Nanobody mutations against a cupin domain-containing protein

The target was a cupin domain-containing protein from Stutzerimonas stutzeri.

Target sequence: CPMSILVENGHGENSDEIVKEIIGMGLFPHECCENEIPLGVCIYNADLHFFVISGELEIEADGFPISAHSGAYVHISAGTAHQLIPYENARIYVGGYTKHKAASMSAYVSDA

Starting nanobody, numbered sequentially along the chain: EVQLVESGGGLVQAGGSLRLSCVASGIDIDNDYMAWYRQPPGNERDWVATIYEEYAVYADSVKGRFTVSRDNAKNTLYLQMNSLEPEDTATYYCWDKDYDIWGQGTLVTVSS

The predicted pose of the binder on its target:
């Protein structure tokens, strides 16, 4: 059962403005192309924050799909099981907890 | 020894300007996520501005008046404060998120 998944539209597709928004949230901005988005079911101990800048993502939680298109901000609360399914060469900016993209992506790795 | 040392604080009249410096030693601040915070007397520490790589973001209360910048050759973070107001009176601290270290602070007093 998902704890909380929020999708907010209207954040635009401008990379510099999105990077600034992430920095203002206290996070490290990381650009992820479709092939860098973790696949499979994920559950993290920390909140996941990202912005879709092109393409589309489907977010599945408990069998309920939620679509996020370019211009969307997505917030998935810690402890929420989810799966990200990218389409159309999706590109996102993720708010990471560390400076290095690989280490930040590892911080999102589930357990299961 | 790893430390951040702020300087440049002092007494200034409303409408005046000051430039704060934060000199780092024992670490290289190049491209680090760094921020200025301030603590008004008897109050909580408030965020002022952040710099990460080439991006700078500001609290609404200081936008247009304060500028954060960095000189990598001098390993120094700066805060240029213009059009100072009495409400800007505080101890100003620099913080490097990459290393999670804080300076000891420099006091700014803005008289009316």
């Amino acid at each position: 059962c998902p704890m909380s998944i929020l999708v907010e539209n209207g954040h635009g597709e401008n990379s510099d403005e999105i990077v600034k928004e992430i920095i203002g949230m206290g996070l490290f901005p990381h650009e992820c192309c479709e092939n860098e988005i973790p696949l499979g079911v994920c559950i993290y101990n920390a909140d996941l924050h990202f912005f879709v800048i092109s393409g589309e993502l489907e977010i599945e939680a408990d069998g309920f799909p939620i679509s996020a298109h370019s211009g969307a901000y997505v917030h998935i609360s810690a402890g929420t099981a989810h799966q990200l399914i990218p389409y159309e060469n999706a590109r996102i900016y993720v708010g990471g907890y560390t400076k290095h993209k690989a280490a930040s992506m590892s911080a999102y790795v589930s357990d299961a | 020894e790893v430390q951040l040392v702020e300087s440049g604080g002092g007494l200034v009249q409303a409408g005046g300007s000051l430039r704060l410096s934060c000199v780092a030693s024992g670490i290289d601040i190049d491209n680090d996520y760094m921020a200025w915070y301030r603590q008004p007397p008897g109050n909580e520490r408030d965020w002022v501005a952040t710099i990460y790589e080439e991006y700078a973001v500001y609290a609404d209360s200081v936008k247009g008046r304060f500028t954060v910048s960095r000189d990598n050759a001098k390993n120094t973070l700066y805060l240029q404060m213009n059009s100072l107001e009495p409400e800007d009176t505080a101890t100003y601290y620099c913080w490097d998120k990459d290393y999670d270290i804080w300076g000891q602070g420099t006091l700014v007093t803005v008289s009316s």

Nothing was measured in a lab; every structure and outcome here is a computed prediction.

The first mutant carried Y55N, V57N and D98N. In the starting nanobody, the initial parent, Y55 of CDR2 hydrogen-bonded to target D16 and lay against the helical residues D16, V19, K20 and I23. Nearby V57 touched K20 and I23, while D98 of CDR3 formed a salt bridge with target K99. Predicted binding was far lower, and no reliable pose emerged. The asparagines removed both nonpolar surface and a charge, and either loss could have mattered.

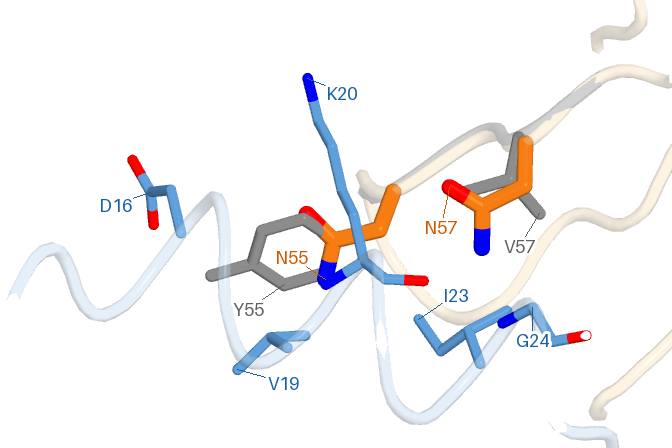
Y55N and V57N on the parent's pose near target D16, V19, K20 and I23, with old side chains gray, new ones orange and target residues blue. Each close-up shows one of several predicted models, with close polar atoms joined by dashes; the text follows the consensus of the predictions, so the two can differ.

Next came Y33F in CDR1. The tyrosine rested on target I23, G26 and F28 and hydrogen-bonded to the I23 backbone. Modelled binding was preserved, and the parent stayed. F33 touched the same residues without the hydrogen bond, and binder D98 gained packing against K99. The ring therefore seemed to matter more than its hydroxyl.

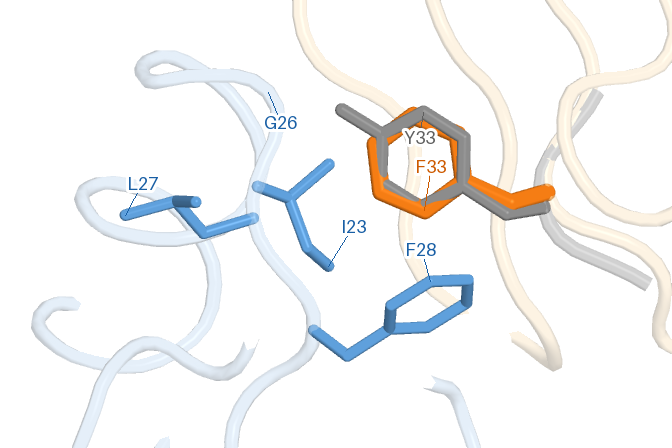
Y33F beside target I23, G26, L27 and F28.

D32S, Y33G and Y55N together replaced a CDR1 salt bridge to target K99, the ring over I23 and F28, and the ring along the helix. This mutant was expected to bind far more weakly than the parent. It could not be placed with confidence, plausibly because small residues could not cover the surface that two tyrosines had buried.

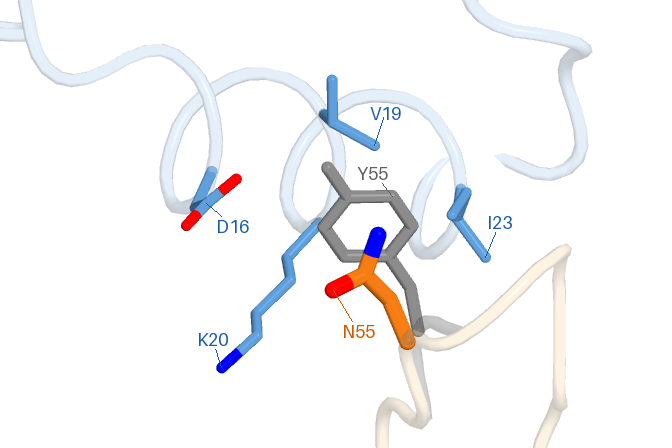
Y55N on the parent's pose, with target D16, V19, K20 and I23.

Y33S changed only the tyrosine that lay on target I23, G26 and F28. The predicted outcome relative to the parent was a loss. S33 reached only F28. Since phenylalanine had managed without a hydroxyl, the missing ring was the likely cause.

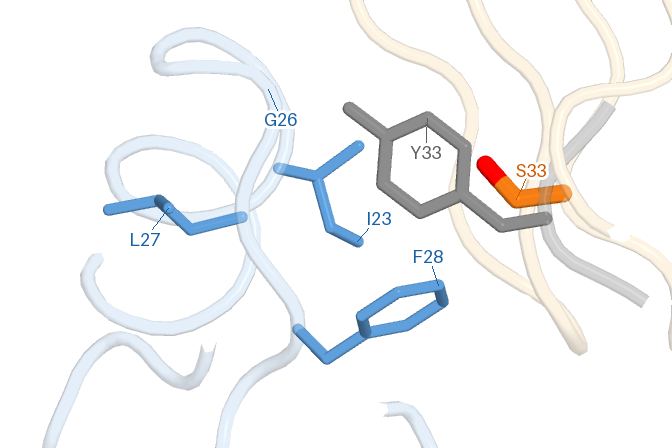
Y33S beside target I23, G26, L27 and F28.

Y52H, Y55W and A56F all fell in CDR2. Y52 had sat against target I23, F28 and P29, Y55 had followed the helix from D16 to I23, and A56 had grazed K20. The modelled grip on the target was greatly loosened, with no dependable pose. All the new residues were aromatic, so rings alone were apparently not enough; their size and polarity may also have counted.

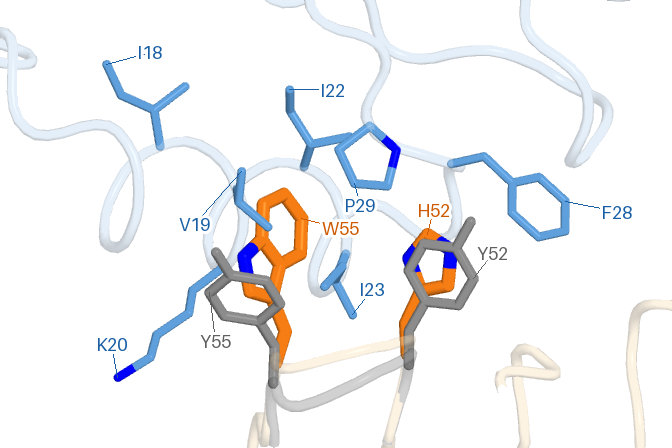
Y55W and Y52H on the parent's pose, near target V19, K20, I23, F28 and P29.

D30S, D32H and Y33W altered CDR1, where D30 had no lasting target contact, D32 paired with K99, and Y33 covered I23, G26 and F28. The resulting complex was predicted to be more stable, and this mutant became the parent. W33 lacked the tyrosine's hydrogen bond but extended its packing to L27. S30 stayed clear of the target and H32 only brushed K99, yet binder N31 gained a backbone hydrogen bond to that lysine and D98 packed against it. The broader ring or the rearrangement around K99 may have helped, though no mutation could be credited alone.

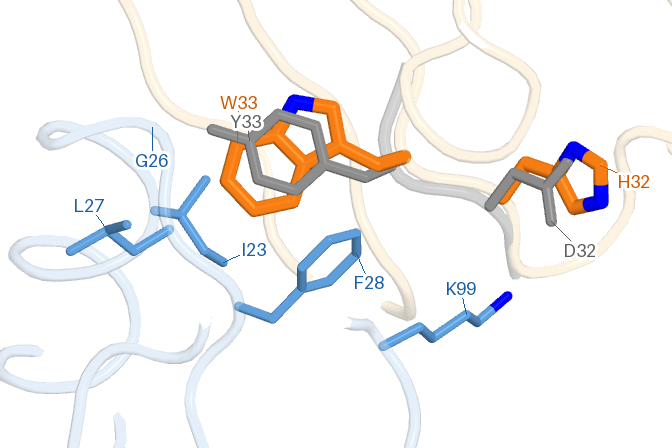
Y33W and D32H with target I23, G26, L27, F28 and K99.

W33F then shrank the ring that spanned target I23, G26, L27 and F28. Computed binding was steady, and the parent kept its tryptophan. F33 no longer reached L27, and binder D98 lost its packing on K99. Those contacts appeared dispensable, which argued against ring size alone explaining the previous gain.

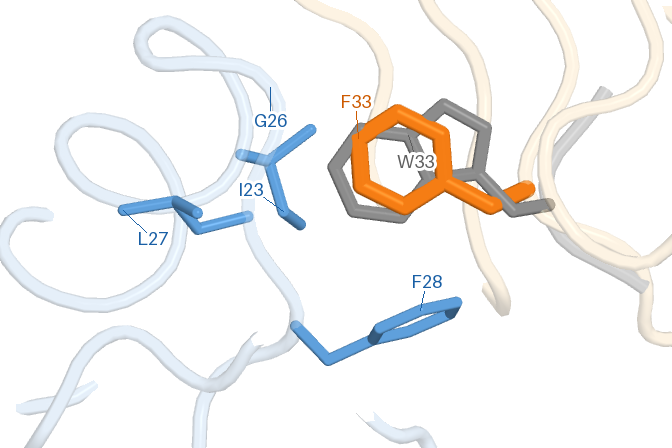
W33F beside target I23, G26, L27 and F28.

Another mutant combined T50Y, K97S and D98W. T50 in CDR2 touched target I23; in CDR3, K97 lay on F28 and hydrogen-bonded to the G26 backbone, while D98 packed and paired with K99. Predicted binding was severely impaired, and the binder had no trustworthy placement. Crowding at position 50, the shortened side chain at 97 and the lost charge at 98 were all possible causes.

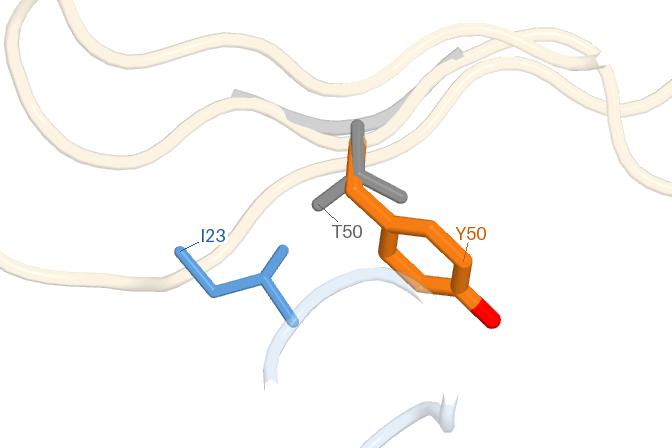
T50Y on the parent's pose beside target I23.

H32D and W33Y restored two starting residues, and D98E lengthened an acid. In the parent, H32 skimmed target K99, W33 covered I23 and G26 through F28, and D98 was salt-bridged to K99. The mutant was expected to bind on par with the parent and was not kept. D32 regained its salt bridge and Y33 its hydrogen bond to I23, while the L27 contact and binder N31's bond to K99 disappeared. E98 kept the salt bridge and also reached F28. These trades may have roughly cancelled.

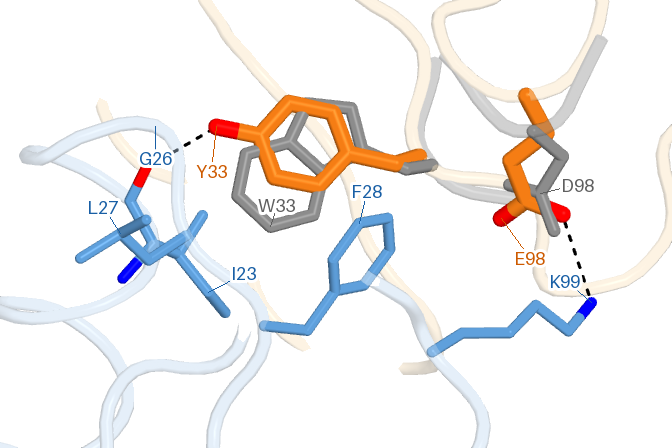
W33Y and D98E with target I23, G26, L27, F28 and K99.

V57T swapped a methyl for a hydroxyl on the valine that touched target K20 and I23. Against the parent, the computed outcome was a large loss. T57 kept K20 but lost I23. Valine and threonine are nearly the same shape, so polarity was the likely problem: a hydroxyl is costly to shield from water beside an isoleucine.

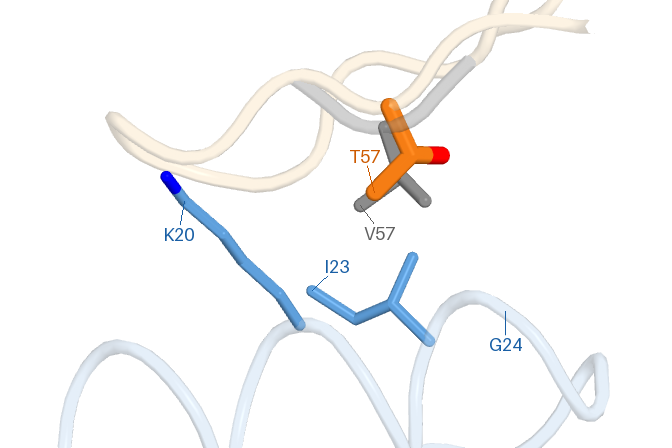
V57T near target K20, I23 and G24.

N31H, Y52W and Y55I came together. N31 had bonded to target K99 through the backbone, Y52 had touched I23, F28, P29 and now also K99, and Y55 had lain on the helix, bonded to D16. The predicted hold on the target was much looser, and no pose was convincing. Isoleucine could not supply the bond to D16 and tryptophan may have fitted poorly, but the effects could not be separated.

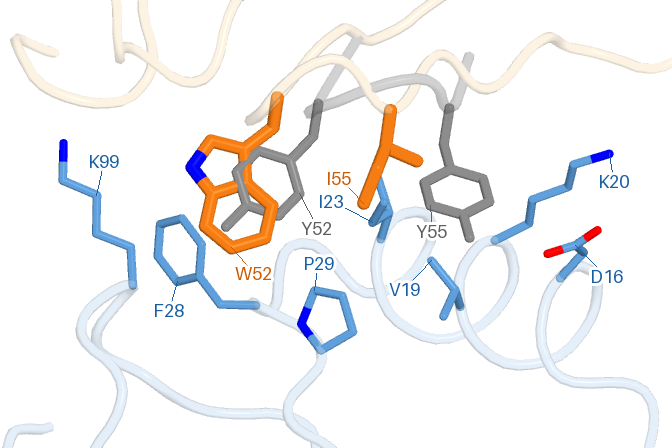
Y52W and Y55I with target D16, V19, K20, I23, F28, P29 and K99.

M34L changed a CDR1 residue with no persistent target contact. Following this mutation, the modelled complex was more stable, and L34 was carried into the new parent. The leucine made no steady contact either, so the interface did not explain the gain. This position usually points into a nanobody's core, where leucine might have supported the loop bearing W33.

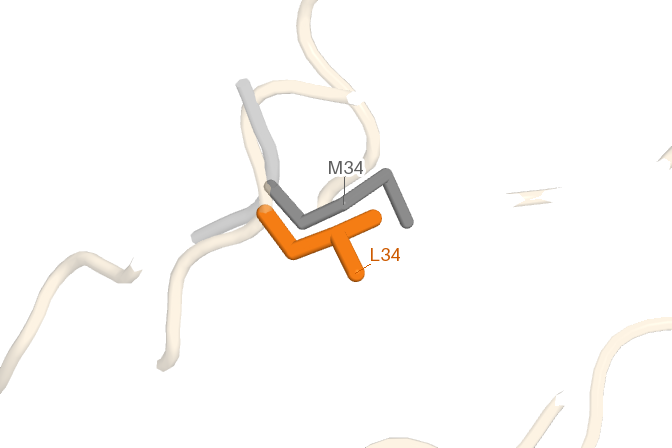
M34L, with no target residue close enough to be drawn.

T50S, Y52N and D98N affected the threonine on target I23, the tyrosine across I23, F28, P29 and K99, and the aspartate paired with K99. Predicted binding was much lower, without a credible pose. Trimming two side chains around I23 while neutralizing the acid probably weakened both packing and charge attraction.

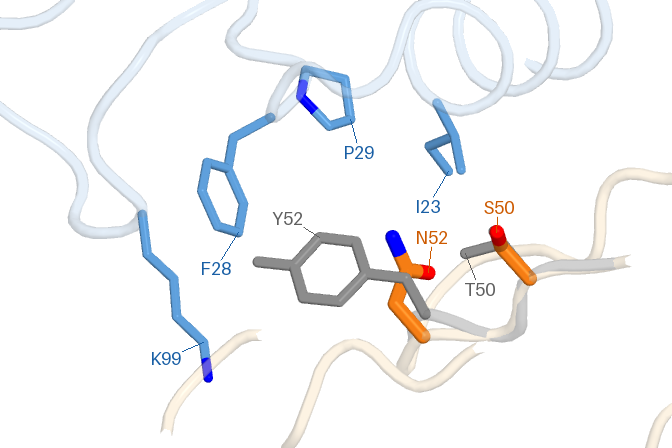
Y52N and T50S on the parent's pose, near target I23, F28, P29 and K99.

H32W, Y52I and Y55V replaced the histidine at the edge of target K99 and both CDR2 tyrosines, which between them covered the helix, F28, P29 and K99. Modelled binding was badly impaired, and the binder's position was uncertain. Short, branched side chains may have lacked the reach and flat faces of the tyrosines, although the added tryptophan could also have interfered.

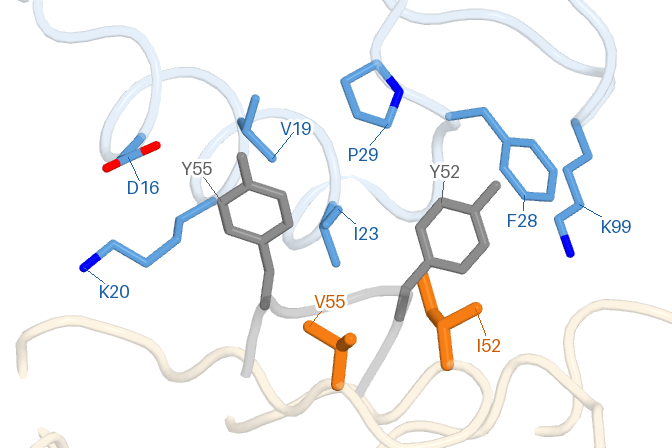
Y52I and Y55V with target D16, V19, K20, I23, F28, P29 and K99.

Y55Q changed only the tyrosine that bonded to target D16 and packed along V19, K20 and I23. This mutant was expected to bind far more weakly than the parent. The binder adopted a different pose, with Q55 against target F28 and K99 and hydrogen-bonded to H100. Glutamine can donate a hydrogen bond, but presumably could not replace the ring on the helix. Losing Y55 might thus have been enough to explain the earlier mutants that lacked it.

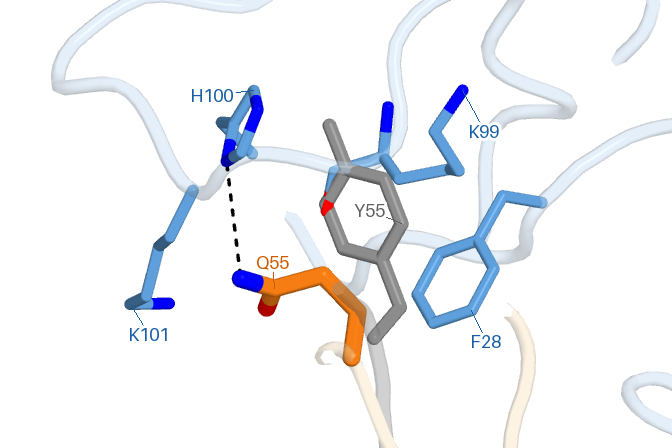
Y55Q with the parent laid onto the mutant's pose, near target F28, K99, H100 and K101.

W33I, Y55K and K97N removed the ring over target I23 and G26 through F28, the ring on the helix, and a lysine resting on F28. The predicted outcome was a heavy loss relative to the parent. The pose shifted: I33 met target A81, K55 grazed V41 and I43, and N97 touched D62. Without either ring, the original site probably no longer held the binder.

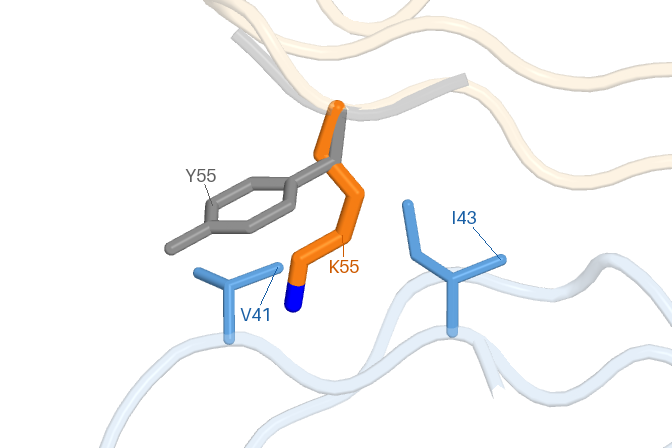
Y55K with the parent laid onto the mutant's pose, near target V41 and I43.

W33F returned alongside A56L and W95F. W33 had covered target I23, G26, L27 and F28, A56 had only brushed K20, and W95 in CDR3 had no regular target contact. The predicted grip was tightened, and all three mutations were kept. F33 retained the tryptophan's partners, including L27, while neither L56 nor F95 touched the target steadily. Elsewhere, framework W47 gained contact with target G24, and binder K97 packed on G26. W33F alone had been neutral in an earlier parent, so the combination may have let the binder settle closer, but no single cause was established.

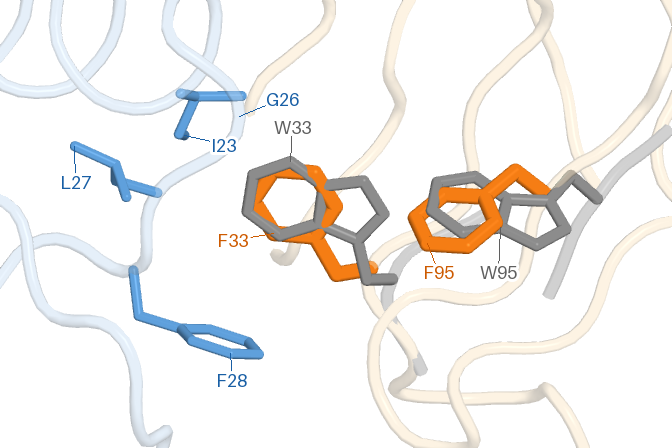
W33F and W95F with target I23, G26, L27 and F28.

That mutant was the best overall, with a confidently modelled interface and predicted binding far above the start. It carried D30S, D32H, Y33F, M34L, A56L and W95F.

Final sequence: EVQLVESGGGLVQAGGSLRLSCVASGIDISNHFLAWYRQPPGNERDWVATIYEEYLVYADSVKGRFTVSRDNAKNTLYLQMNSLEPEDTATYYCFDKDYDIWGQGTLVTVSS

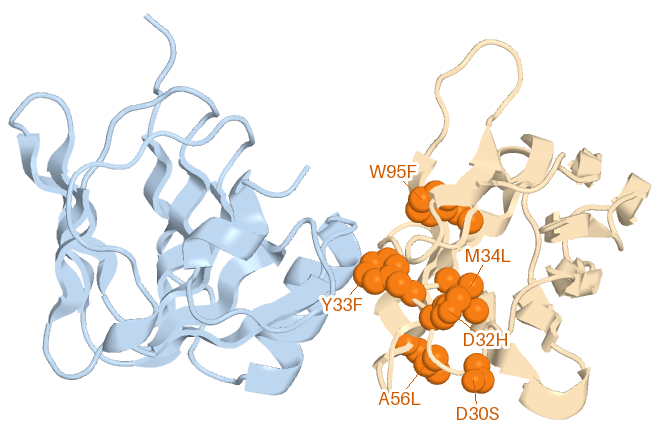
The final complex, with the target pale blue, the binder pale orange and side chains that differ from the start as orange spheres.

The predictions favored a binder that enclosed target I23 and covered neighboring F28. Binder positions 33, 50, 52, 55 and 57 all met that isoleucine. The clearest preferences were for tyrosine at 55, lying along the helix and bonding to D16, nonpolar valine at 57, and an aromatic ring at 33, where phenylalanine, tyrosine and tryptophan all served. Small T50, aromatic Y52, K97 against G26 and F28, and an acid at 98 facing K99 also appeared worth keeping, though they were only changed in combinations. The salt bridge from position 32 was not required.

The models argued against putting small or polar side chains in place of the rings at 33 and 55 or the valine at 57, and against rebuilding several central contacts at once. They favored keeping that core while exploring positions just off the interface, as with leucine at 34.